The surface covered by the binder consists largely of loops, where a proline and a phenylalanine offer a small nonpolar patch among arginines and acidic side chains. It belongs to a polymerase beta nucleotidyltransferase domain-containing protein from Pseudomonadota, and its partner was a helical minibinder of 80 residues.

Target sequence: MQRIDPRDREEIVRILAPLAQRHQAIVYLFGSRARGDARRTSDIDLAVRAAMPIPADTLAEAKQALEDSRVPFRVDLVDYETAASELRQAIDAEGVAWIG

Starting binder sequence: SMAALRLVQGMEAAGETDPEKIKRRFLAQLGEELDLSDPEDRSWFDHIVPKLERMAGAGDARKLLDFLREVADRVLAQPN

Modelled complex:
Amino acid sequence: MQRIDPRDREEIVRILAPLAQRHQAIVYLFGSRARGDARRTSDIDLAVRAAMPIPADTLAEAKQALEDSRVPFRVDLVDYETAASELRQAIDAEGVAWIG
Amino acid sequence: SMAALRLVQGMEAAGETDPEKIKRRFLAQLGEELDLSDPEDRSWFDHIVPKLERMAGAGDARKLLDFLREVADRVLAQPN
Repeated sequence: MQRIDPRDREEIVRILAPLAQRHQAIVYLFGSRARGDARRTSDIDLAVRAAMPIPADTLAEAKQALEDSRVPFRVDLVDYETAASELRQAIDAEGVAWIG
Repeated sequence: SMAALRLVQGMEAAGETDPEKIKRRFLAQLGEELDLSDPEDRSWFDHIVPKLERMAGAGDARKLLDFLREVADRVLAQPN
């Protein structure tokens, strides 16, 4: 079982690239799909990291675009700079850069 | 399992054009395949049902079937 179908990664990157470019952000895959222990219904967990938190409305727009896409999994997008320390530790340990 | 994929292929072969019927049959198949007491299955179900409702409401049966084939193949046919 592949962790991420390349078609889903391509679509996610297409949606998030403008945000990443505008904010000079890195986008990471983390969680079960990065670790390799995902199940067939597992979320796709993404983190965006920039020098400053992403504006809330910009982040909400990105989340809506992911929700409206043809990606068949829930995509969970979090801002690294506002995440709790336990979540940041997981991203630090597991994160695989997809953008930046 | 292959059951959801066979369902979608059967509806395609039959020329089914009613998006609400397509949605209802696929949702019934999801109920057979998922364990909604499992947090990951539940989270995915909560994500997919509203998406199917929106797509069925848009009225394009072909587009809905194309999406369901992808879901059946890339999610439900995979090992749990």

All structures were modeled, and every effect on binding is a computed estimate that no experiment has tested. Each design introduced two mutations into the parent, meaning the best binder up to that point, and was compared with it. Mutations always refer to the binder, and target residues are identified as such.

## Design 1

Leu34Phe with Asp66Ala was predicted to be deleterious. Leu34, in a binder loop, had only grazed target Arg40 and Thr41. The larger phenylalanine packed against both, but neighboring Glu33 lost its backbone hydrogen bond to that arginine. In helix 4, Ala66 gave up a faint contact with target Arg70. The added packing may not have repaid these losses.

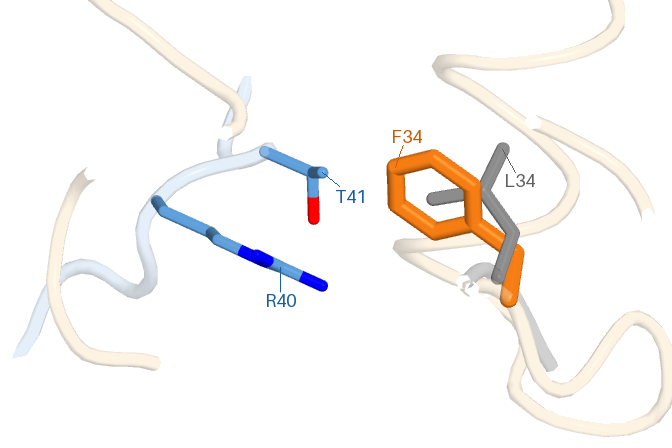
Leu34Phe beside target Arg40 and Thr41, with the old side chain in gray, the new one in orange and target residues in blue. In every panel, a dashed line is a polar contact in that particular model; the text follows the consensus of the predictions, so the two can differ.

## Design 2

Pairing Leu34Gln with Leu76Phe was also predicted to be deleterious. Gln34 merely brushed target Thr41, and Phe76 in helix 4 made no lasting contact. The backbone hydrogen bonds from binder positions 33 and 76 to target Arg40 both disappeared, which probably outweighed some new packing elsewhere.

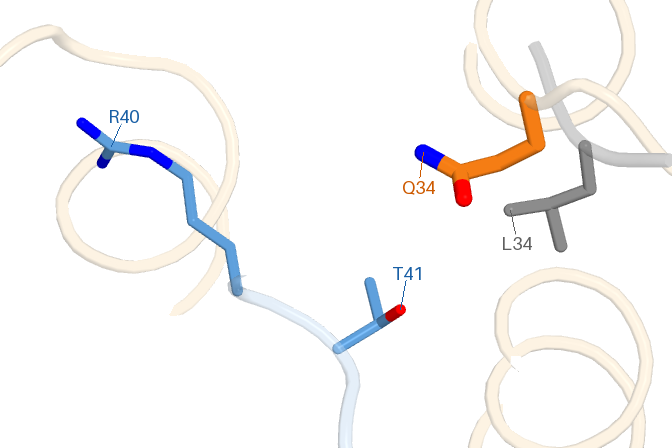
Leu34Gln with target Arg40 and Thr41.

## Design 3

Glu33Asp and Phe67Ile together were predicted to be neutral and were not retained. In helix 2, the shorter Asp33 kept the backbone hydrogen bond to target Arg40 but not the salt bridge. In helix 4, isoleucine lost most of the packing that Phe67 had made on target Arg70 and Pro72. New contacts with those two residues, from binder Ile48, Met55 and Glu70, may have compensated.

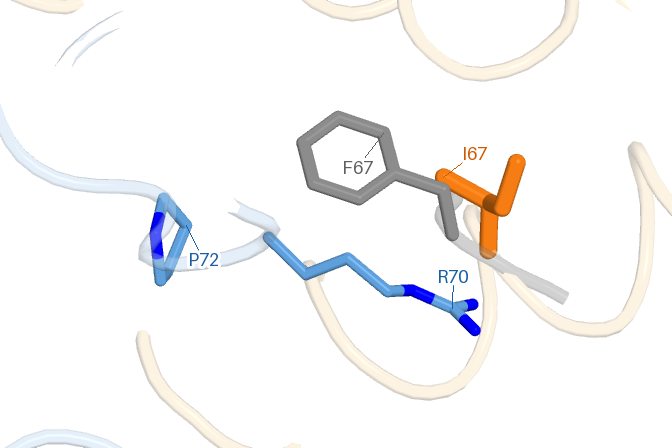
Phe67Ile next to target Arg70 and Pro72.

## Design 4

The predicted effect of Asp41Ser with Glu70Asp was neutral, leaving the parent unchanged. Asp41 in helix 3 had formed a salt bridge with target Arg39 and a hydrogen bond with target Thr41, and serine kept neither. In helix 4, the shortened acid at position 70 switched its salt bridge from target Arg7 to target Arg70. Surface polar contacts compete with water, which could explain why these changes mattered so little.

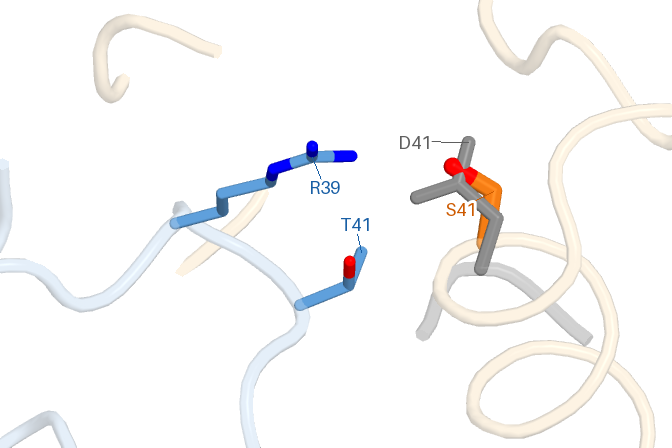
Asp41Ser near target Arg39 and Thr41.

## Design 5

Glu33Asp combined with Arg74Asn was predicted to be beneficial, and this design became the parent. Binder Arg74, in helix 4, had formed salt bridges with target Asp5 and Asp8 and rested on target Pro72, but it also lay near the positive charge of target Arg7. Asparagine kept just a hydrogen bond to target Asp5. Asp33 again held target Arg40 through the backbone alone.

Elsewhere, binder Ile48 settled against target Pro72, and binder Arg54 gained a hydrogen bond to the backbone of target Glu67. These adjustments or relief of charge repulsion may have helped, but neither mutation could be credited separately.

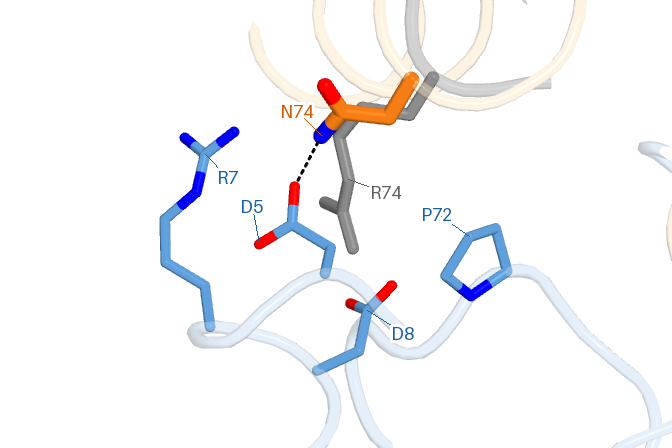
Arg74Asn among target Asp5, Arg7, Asp8 and Pro72.

## Design 6

Leu34Arg and Asp41Leu were predicted to be deleterious as a pair. Arg34 found no stable partner, perhaps because the nearby target loop was already positively charged. Leucine could not reproduce the polar bonds of Asp41 to target Arg39 and Thr41. Since those had been expendable in design 4, the wider disturbance seemed a likelier cause: binder Asp33, Glu40 and Ser43 all lost hydrogen bonds to the target.

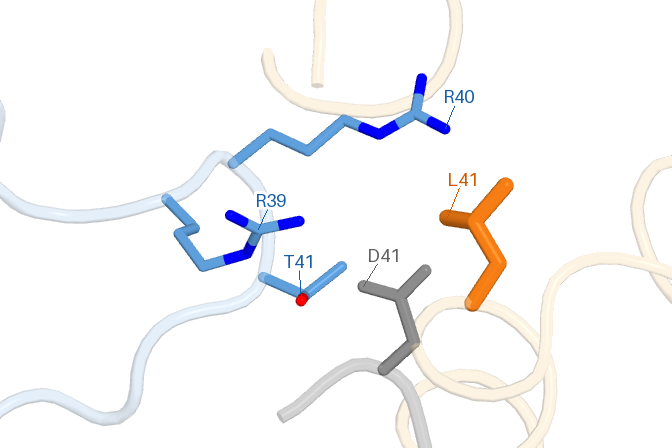
Asp41Leu alongside target Arg39, Arg40 and Thr41.

## Design 7

His47Trp, together with the reversion Asn74Arg, was predicted to be beneficial, and both were carried forward. His47 in helix 3 had packed against target Phe73 and Arg74 and hydrogen-bonded to their backbone. Tryptophan spread across target Glu67, Pro72, Phe73 and Arg74 and formed a hydrogen bond with the glutamate. Its indole ring combines a broad nonpolar face with an NH donor, a plausible match for this mixed surface.

The restored binder Arg74 regained its salt bridge with target Asp8, despite lying near target Arg7 and Arg70, while binder Asp73 paired with target Arg7. Either mutation, or both, could have supplied the gain.

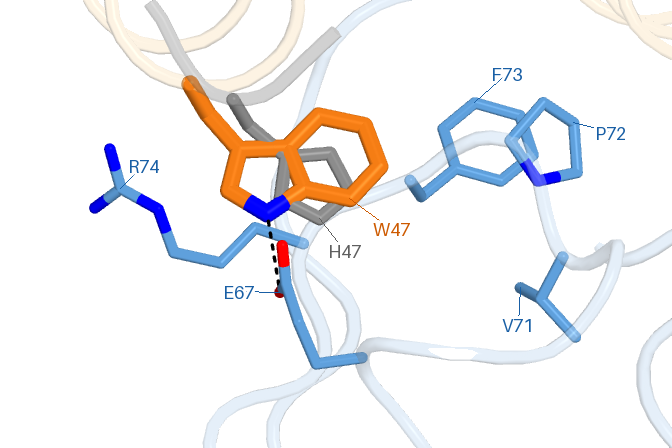
His47Trp against target Glu67, Val71, Pro72, Phe73 and Arg74.

## Design 8

For Trp44His with Val75Tyr, the prediction was deleterious. Trp44 in helix 3 had lain against target Thr41 and Phe73 and hydrogen-bonded to the backbone of target Pro72, whereas histidine kept only the threonine contact. In helix 4, Tyr75 lost the packing of valine on target Pro72 and Phe73, and adjacent Leu76 lost its hydrogen bond to target Arg40. Both mutated positions had withdrawn from the nonpolar patch, a likely source of the decline.

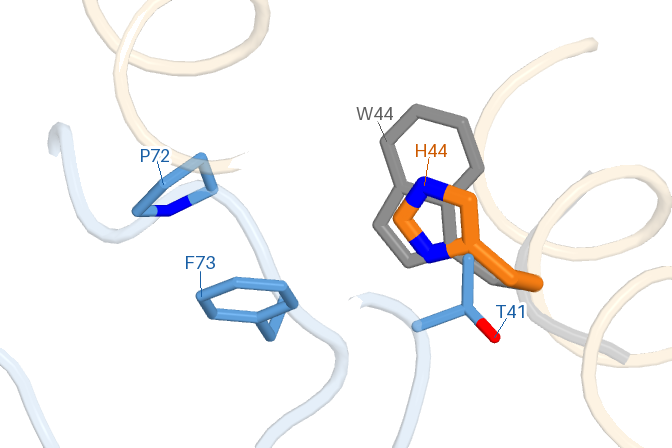
Trp44His with target Thr41, Pro72 and Phe73.

## Design 9

Trp47Met plus Val71Tyr was predicted to be strongly deleterious. Methionine still touched target Phe73 and Arg74, but it no longer covered target Pro72 and could not donate a hydrogen bond to target Glu67. That glutamate also lost its salt bridge with binder Arg54. In helix 4, Tyr71 met target Pro72 as valine had, yet binder Phe67 lost contact with the proline, possibly through crowding by the new ring.

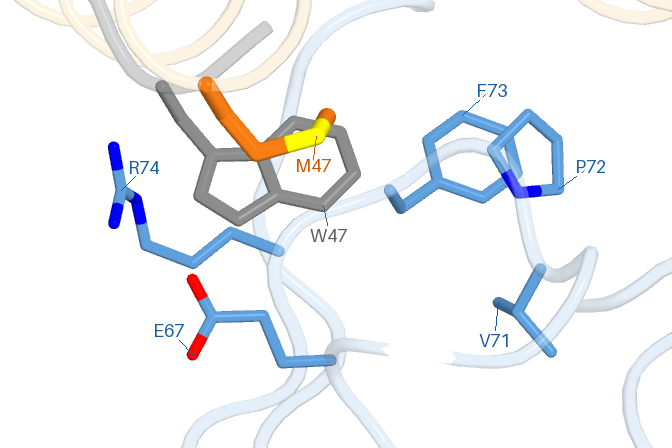
Trp47Met beside target Glu67, Val71, Pro72, Phe73 and Arg74.

## Design 10

A deleterious effect was predicted for Leu34Trp with Asn80Gln. The binder's terminal Asn80 had hydrogen-bonded to target Arg3, Arg39 and Arg40, and the longer glutamine kept only the last of these bonds. Trp34 packed against target Arg40 and Thr41, but binder Asp33 and Leu76 lost their backbone hydrogen bonds to that arginine. As in design 1, extra bulk seemed a poor exchange for well-placed polar contacts.

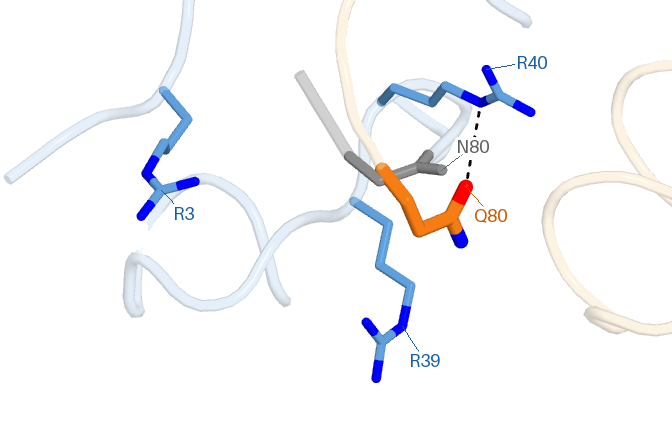
Asn80Gln near target Arg3, Arg39 and Arg40.

## Design 11

The combination of Trp47Ile and Val75Arg was predicted to be strongly deleterious. Of the surface that tryptophan had covered, isoleucine reached only target Arg74. Arg75 abandoned the packing of valine on target Pro72 and Phe73 and placed a positive charge near target Arg40, which lost its hydrogen bonds to binder Asp33 and Leu76. Repulsion probably compounded the loss of nonpolar contact.

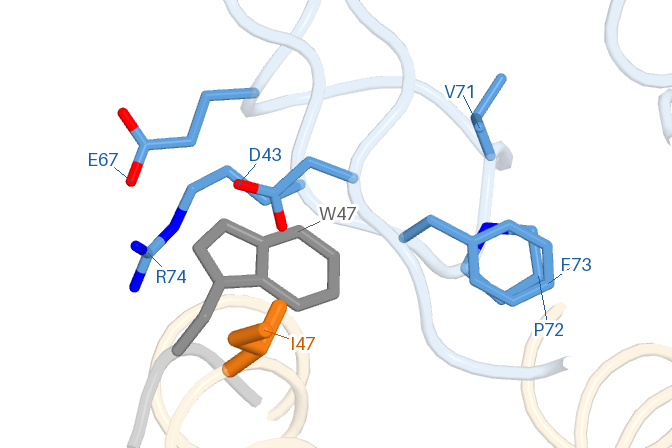
Trp47Ile with target Asp43, Glu67, Val71, Pro72, Phe73 and Arg74.

## Design 12

Phe67Leu with Pro79Ile was predicted to be deleterious. Leucine only skimmed target Arg70, where the aromatic ring had engaged both that residue and target Pro72. In the binder's terminal loop, positions 79 and 80 lost their backbone hydrogen bonds to target Arg3, and nearby Leu76 released target Arg40. Because removing Phe67 had been tolerated in design 3, the altered tail may have contributed, although the parents differed.

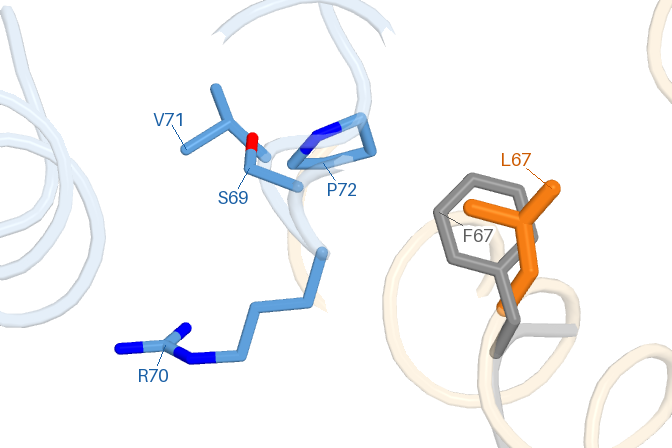
Phe67Leu next to target Ser69, Arg70, Val71 and Pro72.

## Design 13

Leu34Tyr and Arg54Asn had a strongly deleterious predicted effect. Tyr34 leaned on target Arg40, and binder Asp33 once more lost its backbone hydrogen bond there. In helix 3, the short, uncharged Asn54 could not replace the salt bridge from Arg54 to target Glu67. The decline exceeded those seen with other aromatic residues at position 34, suggesting, without proving, that this salt bridge mattered.

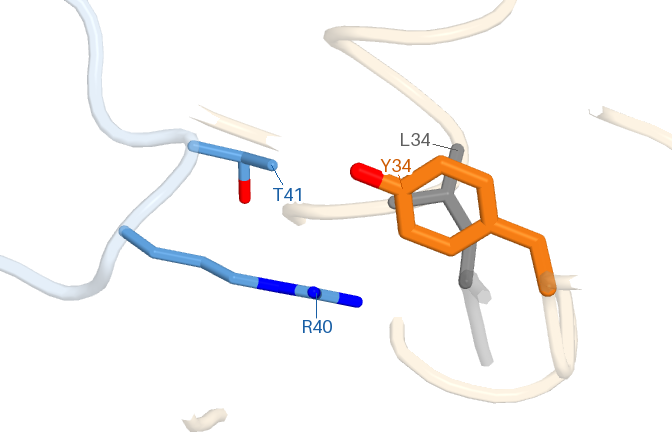
Leu34Tyr beside target Arg40 and Thr41.

## Design 14

Introducing Lys51Trp and Val75Trp was predicted to be strongly deleterious. Lys51 in helix 3 had donated hydrogen bonds to the backbone of target Glu67 and Ser69. Tryptophan kept the first and added packing along target Arg70, Val71 and Pro72. Trp75 touched target Arg40 and Phe73 but left the proline, as did binder Phe67, and binder Asp33 and Leu76 lost their hydrogen bonds to target Arg40. The large rings apparently made local contacts at the expense of the overall fit.

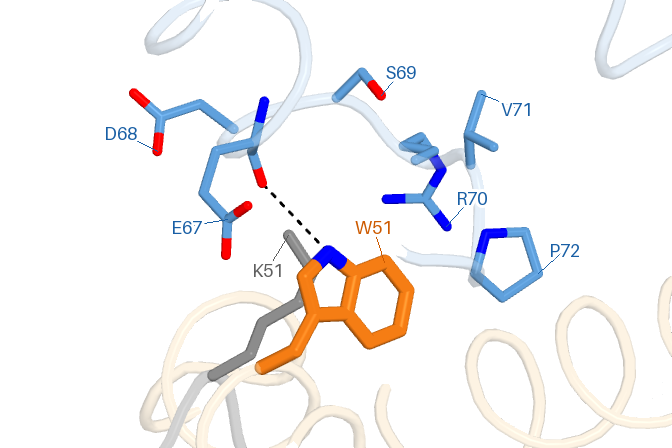
Lys51Trp along the target segment from Glu67 to Pro72.

## Design 15

Trp44Tyr with Glu70Ala was predicted to be beneficial, giving a new parent. Tyrosine lost contact with target Phe73 but, unlike histidine in design 8, preserved the hydrogen bond to the backbone of target Pro72 as well as the packing on target Thr41. Glu70 had scarcely reached target Arg7, whereas alanine sat against the proline, and binder Val75 gained contact with the threonine. Trading an underused charge for a small nonpolar contact may have helped, though the mutations were not assessed separately.

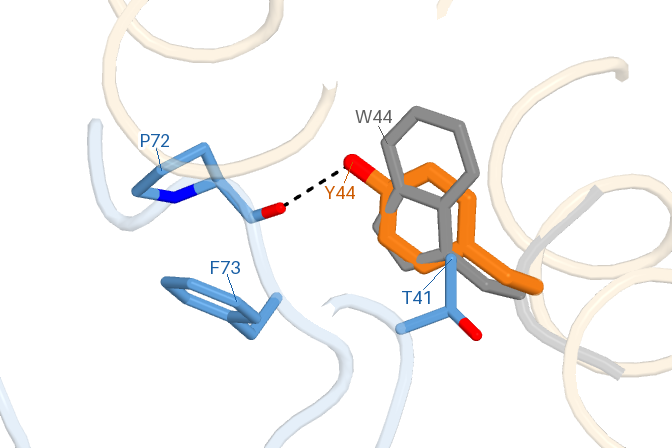
Trp44Tyr with target Thr41, Pro72 and Phe73.

## Design 16

Trp47Met, this time with Phe67Glu, was predicted to be deleterious. Methionine again kept target Phe73 and Arg74 while relinquishing target Glu67 and Pro72. The binder's new glutamate made only glancing contacts from target Ser69 to Pro72 and formed no salt bridge with target Arg70. Binder Val71 also left the proline, so reduced burial of that residue was a plausible cause.

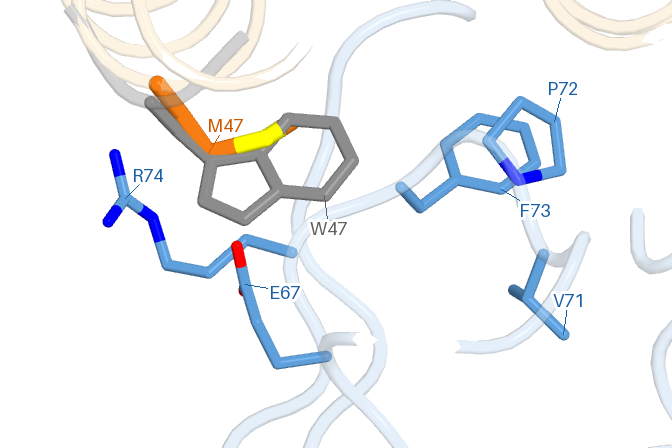
Trp47Met near target Glu67, Val71, Pro72, Phe73 and Arg74.

## Design 17

Arg74Asp and Gln78Trp were together predicted to be deleterious. The charge reversal created a salt bridge with target Arg7, but sacrificed the one with target Asp8 and put an acid close to target Asp5 and Asp8. In the terminal loop, where Gln78 had hardly touched the target, tryptophan packed against target Arg3 and made a backbone hydrogen bond to target Arg40. Repulsion among the acids may have outweighed these additions.

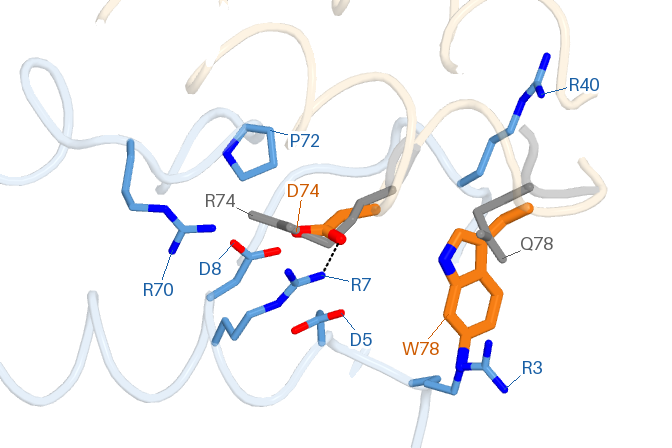
Arg74Asp and Gln78Trp with target Arg3, Asp5, Arg7, Asp8, Arg40, Arg70 and Pro72.

## What the predictions favor

Design 15 was the best overall, with a confidently modeled interface and a large predicted improvement over the start. It carried Glu33Asp, Trp44Tyr, His47Trp and Glu70Ala, position 74 having returned to arginine.

Final binder sequence: SMAALRLVQGMEAAGETDPEKIKRRFLAQLGEDLDLSDPEDRSYFDWIVPKLERMAGAGDARKLLDFLRAVADRVLAQPN

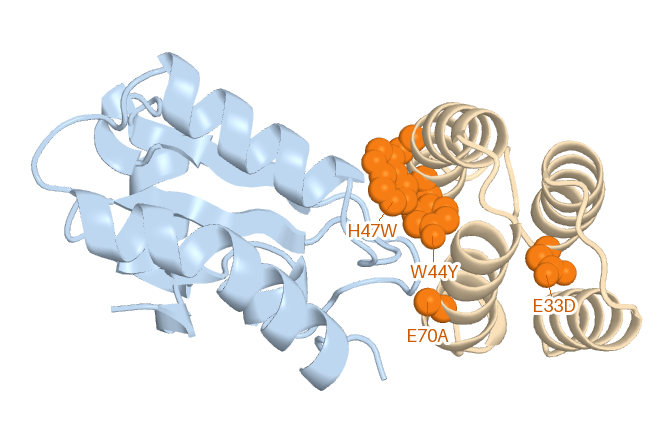
The final complex, with the target in pale blue, the binder in pale orange and side chains that differ from the start as orange spheres.

Because mutations came in pairs, preferences at single positions remain inferences. The predictions favor close coverage of target Pro72 and Phe73 by helices 3 and 4. On the binder, this means tryptophan at 47, an aromatic residue at 44 whose hydrogen-bond donor reaches the target backbone, and compact nonpolar side chains at 70, 71 and 75. Phenylalanine at 67 adds to this cover, although isoleucine was tolerated in one pairing.

Around that center, the predictions favor Lys51 and Arg54 on the binder, directed at the backbone and carboxylate of target Glu67, and backbone hydrogen bonds from binder positions 33 and 76 to target Arg40. Acids at binder positions 38, 40 and 41 complement target Arg39, Ser42 and Thr41, though the one at 41 appeared replaceable by serine. Binder position 74 faces mixed charges, where arginine and asparagine each featured in a beneficial design and aspartate in a deleterious one.

The predictions disfavor aliphatic replacements for Trp47, bulky or positively charged residues at 75, and removal of the charge at 51 or 54. They also favor leaving Leu34 in place: it made little contact itself, yet every design that replaced it fared worse and lost the neighboring backbone hydrogen bond to target Arg40.